Student: The target is a bacterial deoxycytidine triphosphate deaminase, with this sequence: MAVSFIPGSESIHRIKNFIHKDTQTGEDKVYLTVKQIYSLDKKGSLDFGGSELNLAERKPLLPKKKLTEDKYGWWNLNQGTYLVQFNEQIELEEKEIAILESQEELLQNGCFHPVRIITAKEKLSFIPLNVGSQGIDIKQNARISALKIVNR

The starting minibinder is: SFADDVVEEAKEYKKEQGVPLTPEHAKDWLIQAADASVDASEESKAAFKRVVNNDPERRQELIERFLAD

Folding the sequences together gives this model.
Amino acid sequence: MAVSFIPGSESIHRIKNFIHKDTQTGEDKVYLTVKQIYSLDKKGSLDFGGSELNLAERKPLLPKKKLTEDKYGWWNLNQGTYLVQFNEQIELEEKEIAILESQEELLQNGCFHPVRIITAKEKLSFIPLNVGSQGIDIKQNARISALKIVNR
Amino acid sequence: SFADDVVEEAKEYKKEQGVPLTPEHAKDWLIQAADASVDASEESKAAFKRVVNNDPERRQELIERFLAD
Repeated sequence: MAVSFIPGSESIHRIKNFIHKDTQTGEDKVYLTVKQIYSLDKKGSLDFGGSELNLAERKPLLPKKKLTEDKYGWWNLNQGTYLVQFNEQIELEEKEIAILESQEELLQNGCFHPVRIITAKEKLSFIPLNVGSQGIDIKQNARISALKIVNR
Repeated sequence: SFADDVVEEAKEYKKEQGVPLTPEHAKDWLIQAADASVDASEESKAAFKRVVNNDPERRQELIERFLAD
């Protein structure tokens, strides 16, 4: 049985709350867009059993408009690790797996998020974004990630 | 006033984006909203931030108003 990526034109049907369907549909992928960025606050902890597990707190960051009449603002991010919430939700079919990866232009700007493998039982969660030493400006609804769906 | 504008703009963003804010983070959010103002003078922003940072009674009033629906 061969594993193949399904076309973006089919993958888009697994996506809810997209900003603009045509712009977000690639040949073999769907681009995901930024809804909200959080900085991390207060140190967390991990343990073996979970009784001492604590997550770092999330501080939502407010995007800044360049001009009063602008519809969308920008997050001006310094070096660090942030959490990103996407606008989109995914609903995979039972035999599907989604692979979430950083968009190439995000990588070329010295930033990245981890690759995530998502099964039909999972929801798209917040993803950590690492910002390199030069920083980055990210606009509301920027396409920073690509989702590829594999049919088994 | 600028403070009123900051609170109302912050409330609108919170409502539009569905951002869950705790009272703990409300102070930081008000400071961010003041900094995000395009038209306000740096003096107005600085004065607002001094109040939020240094006047606990006024800070609490602003936070309560910001978190109210």

Tutor: All structures and binding outcomes here are computational predictions, and none has been measured.

Student: The first candidate is W29L, in the binder's second helix. W29 lies against target P60, L61 and L62. What happens?

Tutor: The edit is predicted to be very damaging, and no reliable bound arrangement emerges. In this particular sequence, the interface may depend on the broad ring covering that nonpolar stretch.

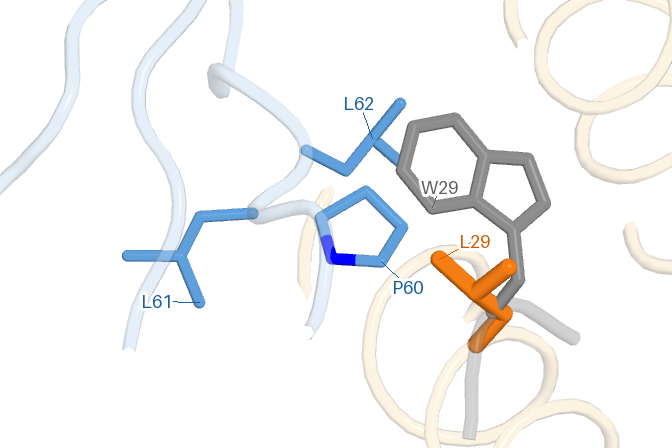
W29L near target P60, L61 and L62, with the old side chain gray, the new one orange and target residues blue. In every panel, a dashed line is a polar contact in that particular model; some don't hold up in repeat predictions, and the text doesn't count them.

Student: What about H25Q, in the same helix? H25 hydrogen-bonds to the backbone of target R58 and rests on K59.

Tutor: The predicted effect is strongly negative, with no dependable placement of the binder. Glutamine can also form hydrogen bonds, so the old contacts don't explain the loss.

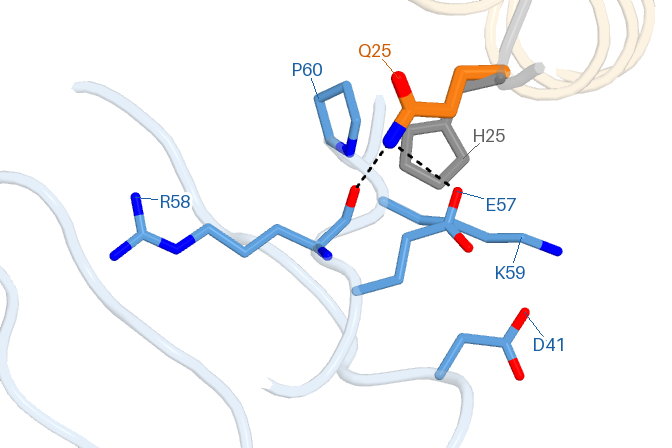
H25Q beside target R58, K59 and P60.

Student: Next come Q32W and D35Y together. Binder Q32 bonds to the backbone of target P60 and L62 and leans on L61 and L62, while D35 grazes K64.

Tutor: The pair is expected to reduce affinity sharply, and the binding mode becomes uncertain. Losing the glutamine amide or adding bulk could be responsible, but the edits can't be separated.

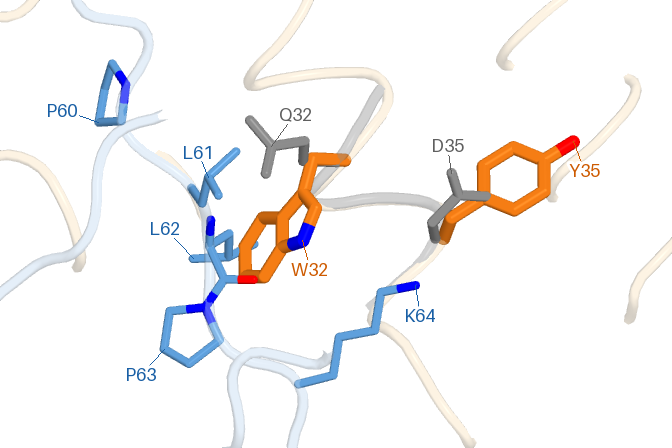
Q32W and D35Y laid onto the parent's pose, along target P60 to K64.

Student: And V19L, in the loop after the first helix? V19 touches target Q36 and P60.

Tutor: It is predicted to be tolerated, with little change, so the parent sequence stays. Leucine meets the same residues, suggesting that either aliphatic side chain fits.

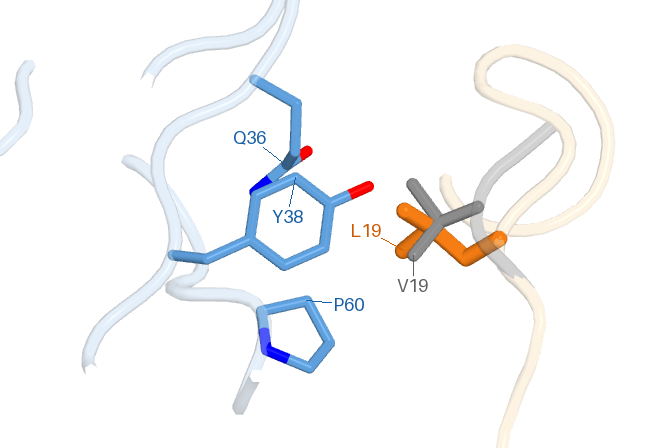
V19L with target Q36, Y38 and P60.

Student: Suppose Q32Y comes alone, replacing the glutamine bonded to the target's P60 and L62 backbone.

Tutor: That is predicted to weaken binding greatly, leaving no trustworthy complex. A rigid ring probably cannot reproduce the amide's fit against the backbone.

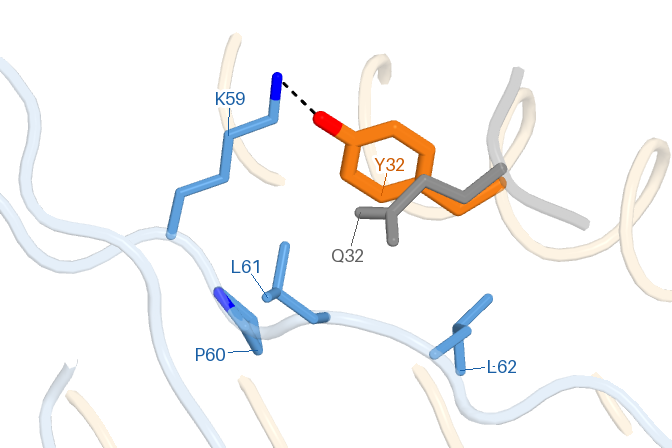
Q32Y beside target K59 to L62.

Student: How about A33L with D39E? A33, in the second helix, only brushes target L62, and D39, in the following loop, hydrogen-bonds to target T68.

Tutor: Together they are predicted to be highly damaging, and the binder finds no clear position. Both side chains grow, so crowding or a misplaced carboxylate is plausible.

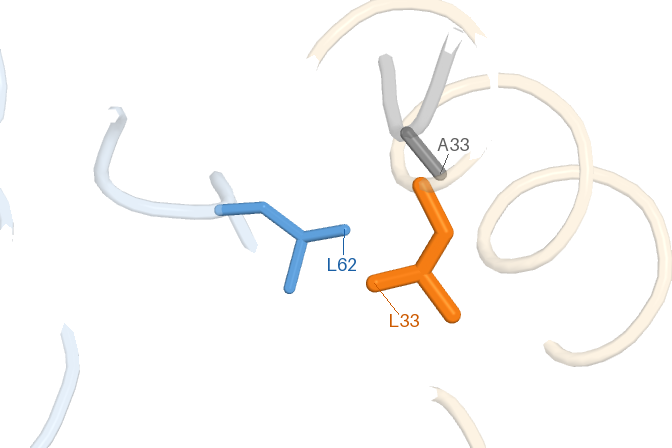
A33L next to target L62.

Student: Now V19L is paired with P20E. V19 contacts target Q36 and P60, and its loop neighbor P20 scarcely reaches Y38.

Tutor: The predicted effect is positive, and both edits enter the parent sequence. L19 keeps those contacts, while E20 has no steady partner. Binder Q17 gains packing on target K35, Y13 leaves L62, and E24 moves away from the like-charged E57. Since V19L alone changed little, removing proline may let the loop settle differently, possibly with help from leucine.

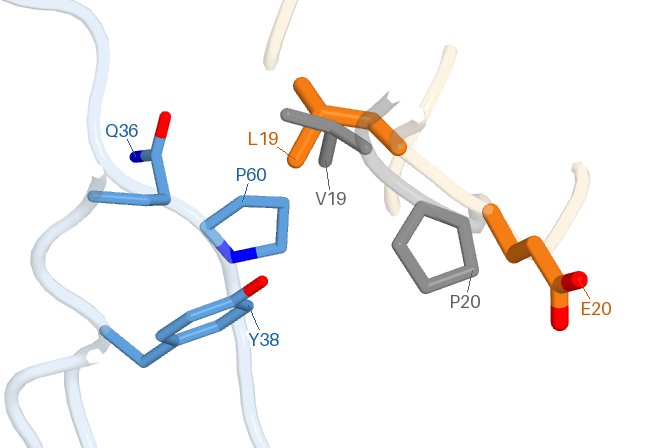
V19L and P20E near target Q36, Y38 and P60.

Student: What does L21P do in that loop, where L21 rests on target P60?

Tutor: The predicted effect is neutral, and the edit isn't kept. P21 makes no lasting contact, and binder W29 loses L61. However, Y13 regains L62, Q17 bonds to the K35 backbone and E24 pairs with target K42, which may compensate.

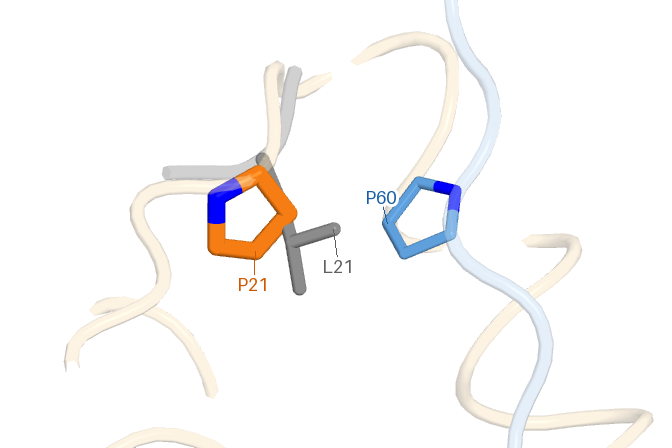
L21P beside target P60.

Student: And L19H, replacing the leucine against target Q36 and P60?

Tutor: A large drop in affinity is expected, with no convincing bound structure. Valine and leucine both fit, so this spot seems to prefer an aliphatic group to a polar ring.

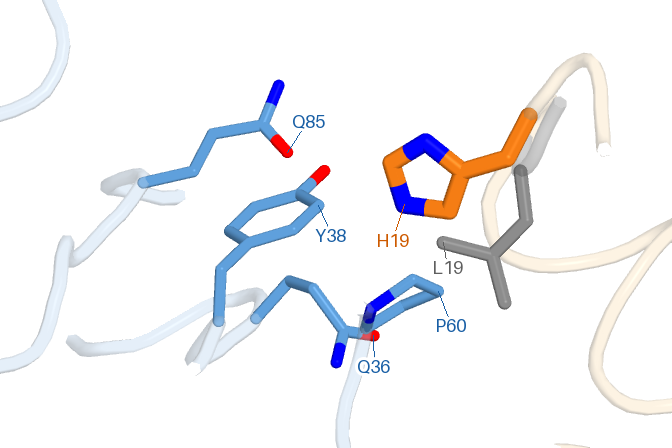
L19H among target Q36, Y38, P60 and Q85.

Student: In the first helix, Y13 hydrogen-bonds to target Q36 and lies on P63. How does Y13L fare?

Tutor: It is predicted to be tolerated, without a gain that would change the parent sequence. L13 touches L62 instead, and binder Q17 now bonds to target K35 through its side chain rather than its backbone. Nonpolar packing may offset the missing hydroxyl.

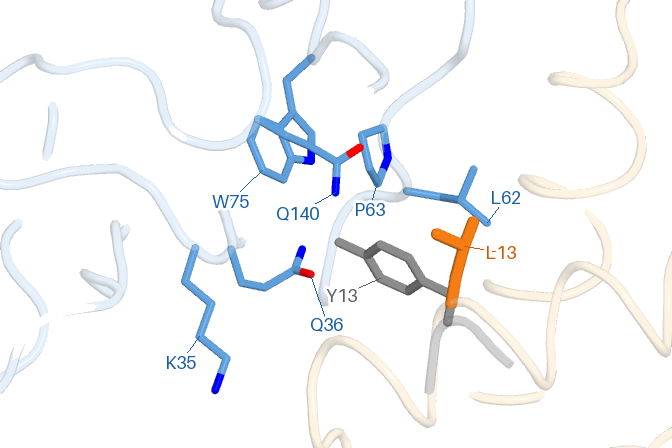
Y13L with target Q36, L62 and P63.

Student: What about V38T? V38 sits in the loop after the second helix, against target L67.

Tutor: Predicted binding is about the same, so valine stays. Threonine bonds to the backbone and side chain of target T68, while binder E24 approaches both K42 and the like-charged E57. New hydrogen bonds may merely repay the cost of displacing water and losing packing.

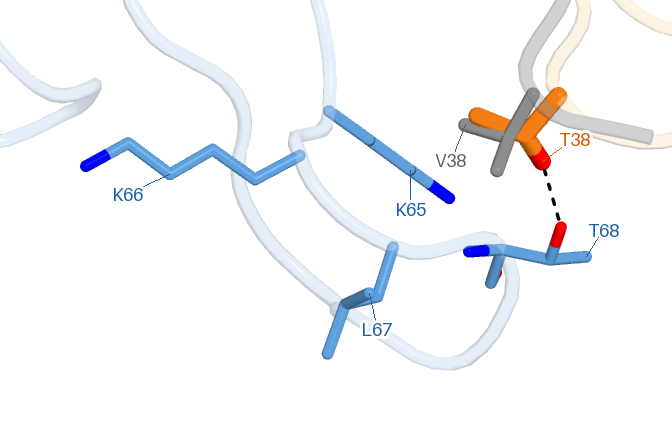
V38T along target K65 to T68.

Student: Next is Q17W, in the first helix. Q17 lies against target K35 and bonds to it through the binder's backbone.

Tutor: This is predicted to be severely damaging, and no credible docking remains. Tryptophan has the same backbone atoms, so its bulk may be what prevents the close approach.

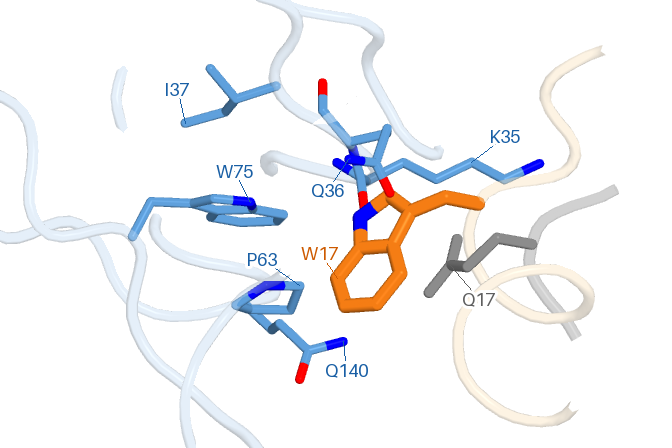
Q17W laid onto the parent's pose, near target K35, Q36 and W75.

Student: And Q32F? In the current parent sequence, Q32 touches target L62 and bonds to its backbone.

Tutor: It is expected to reduce affinity. F32 lies against K59 and L62, and binder Y13 and V38 pick up L62 and K65 respectively, but the backbone bond is gone. As with tyrosine, a ring seems a poor substitute for the amide.

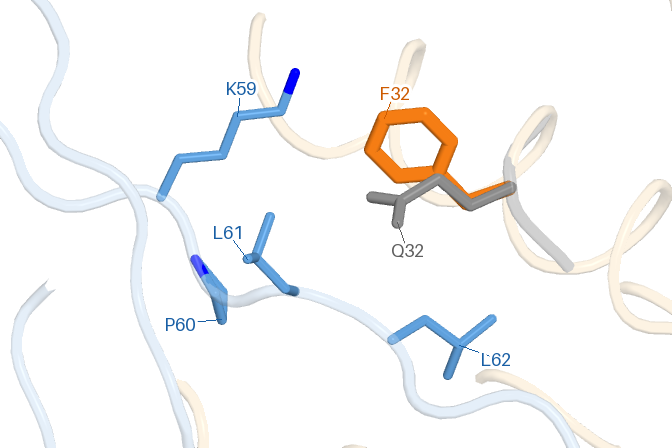
Q32F beside target K59 to L62.

Student: Then D28Y with D39N? D28, in the second helix, packs and forms a salt bridge with target K59, and D39 bonds to T68.

Tutor: The combination is predicted to weaken binding. Y28 still touches K59 and N39 still bonds to T68, but the salt bridge disappears. Removing negative charges near this lysine-rich stretch may hurt, though neither edit is isolated.

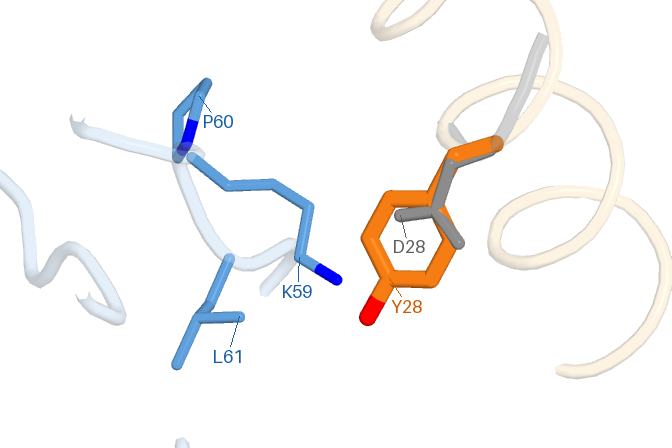
D28Y near target K59, P60 and L61.

Student: What of H25Q in this parent sequence, where H25 simply rests on target K59?

Tutor: Here it is predicted to be advantageous, and it is carried forward. Q25 bonds to the R58 backbone and touches P60. The same edit was very unfavorable at the start, when histidine already made that bond. The V19L and P20E background may have changed which side chain reaches it.

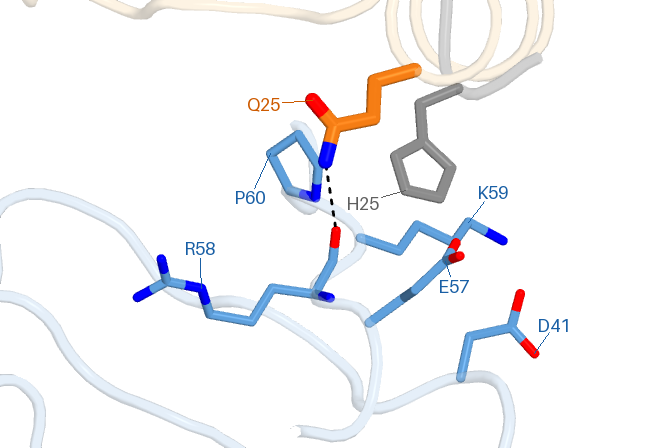
H25Q with target R58, K59 and P60.

Student: Now Q25E with A36V. Q25 holds the target's R58 backbone and P60, and A36, late in the second helix, touches K64.

Tutor: The predicted effect is heavily negative. E25 hardly reaches R58, although V36 touches L62 and K64. Binder V38 adds K65 and K66, and Y13 gains packing on Q36 as L19 loses it. Glutamate cannot donate a hydrogen bond to a backbone carbonyl, which may matter, but valine could also shift the helix.

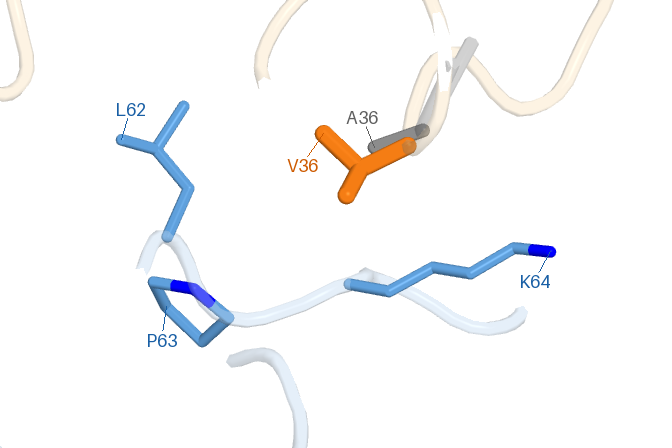
A36V beside target L62, P63 and K64.

Student: How about Y13L with A33M? Y13 bonds to target Q36 and covers P63, while A33 just skims L62.

Tutor: They are predicted to weaken binding drastically, with no well-defined complex. Y13L was tolerated earlier, which casts suspicion on the larger methionine, but the parent sequence has changed since then.

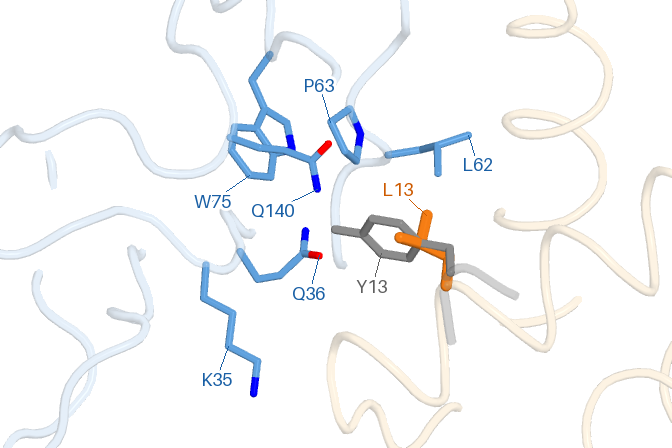
Y13L near target Q36, L62 and P63.

Student: And W29L on the current parent sequence, with W29 spanning target P60, L61 and L62?

Tutor: This time it is expected to enhance affinity, and it is kept. L29 touches only L62, and binder L21 leaves P60, but Y13 gains packing on Q36 and L62. With the loop and position 25 altered, a smaller side chain may let the first helix sit closer.

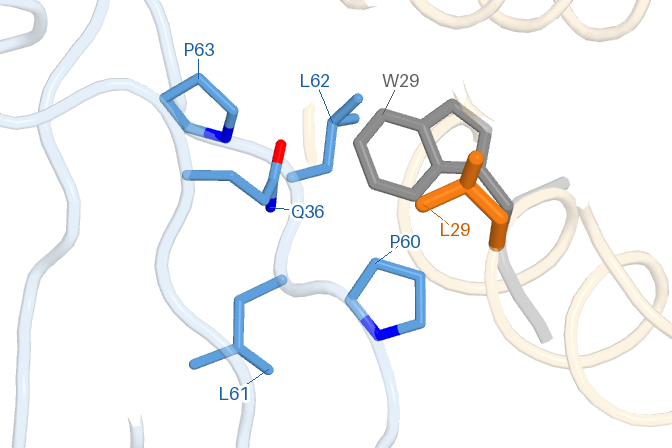
W29L with target Q36 and P60 to P63.

Student: What about Y13T with Q17D? Y13 bonds to target Q36 and packs against Q36, L62 and P63. Q17 bonds to K35, including its backbone.

Tutor: The pair is predicted to be very damaging, and the binder's placement becomes unreliable. Both side chains shorten, so the first helix may lose its reach, though either edit could dominate.

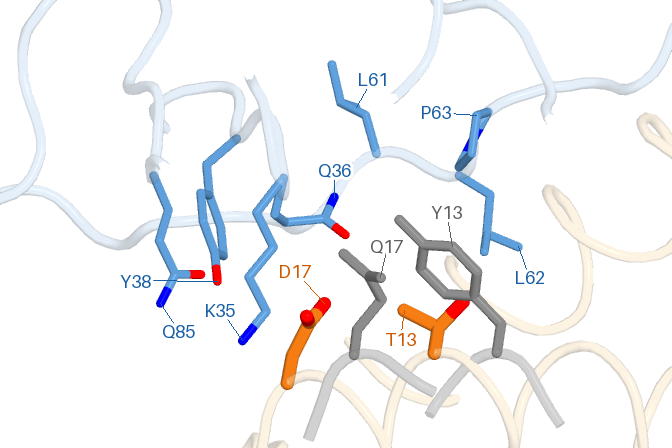
Y13T and Q17D near target K35, Q36, L62 and P63.

Student: Which design is best overall?

Tutor: The one carrying V19L, P20E, H25Q and W29L. It has a confidently modelled interface and is predicted to bind far better than the start: SFADDVVEEAKEYKKEQGLELTPEQAKDLLIQAADASVDASEESKAAFKRVVNNDPERRQELIERFLAD

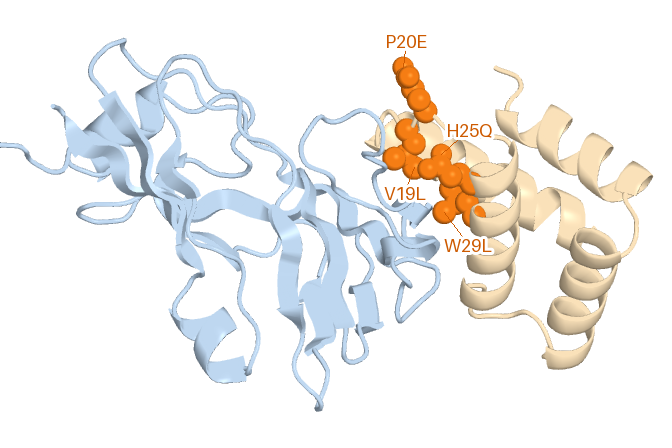
The final complex, with the target pale blue, the binder pale orange and side chains that differ from the start as orange spheres.

Student: So what does this target want from a binder?

Tutor: The predictions favor polar side chains that reach its exposed backbone, with nonpolar packing around L62. On the binder, that means glutamine at 32 for target P60 and L62, at 25 for R58, and at 17 for K35. Position 13 suits tyrosine against Q36, L62 and P63, with leucine tolerated in one setting. Position 19 favors valine or leucine, and 29 favors leucine on L62. Farther along, A36 meets target K64, valine or threonine at 38 meets L67 or T68, and D39 bonds to T68.

They disfavor aromatic rings at 32, tryptophan at 17 and histidine at 19. Enlarging A33 or A36, removing the charge at 28 or adding one at 25 also looks risky, though those edits came only in pairs. Context matters too: Q25 and L29 are disfavored in the starting design and favored only in later ones carrying L19 and E20.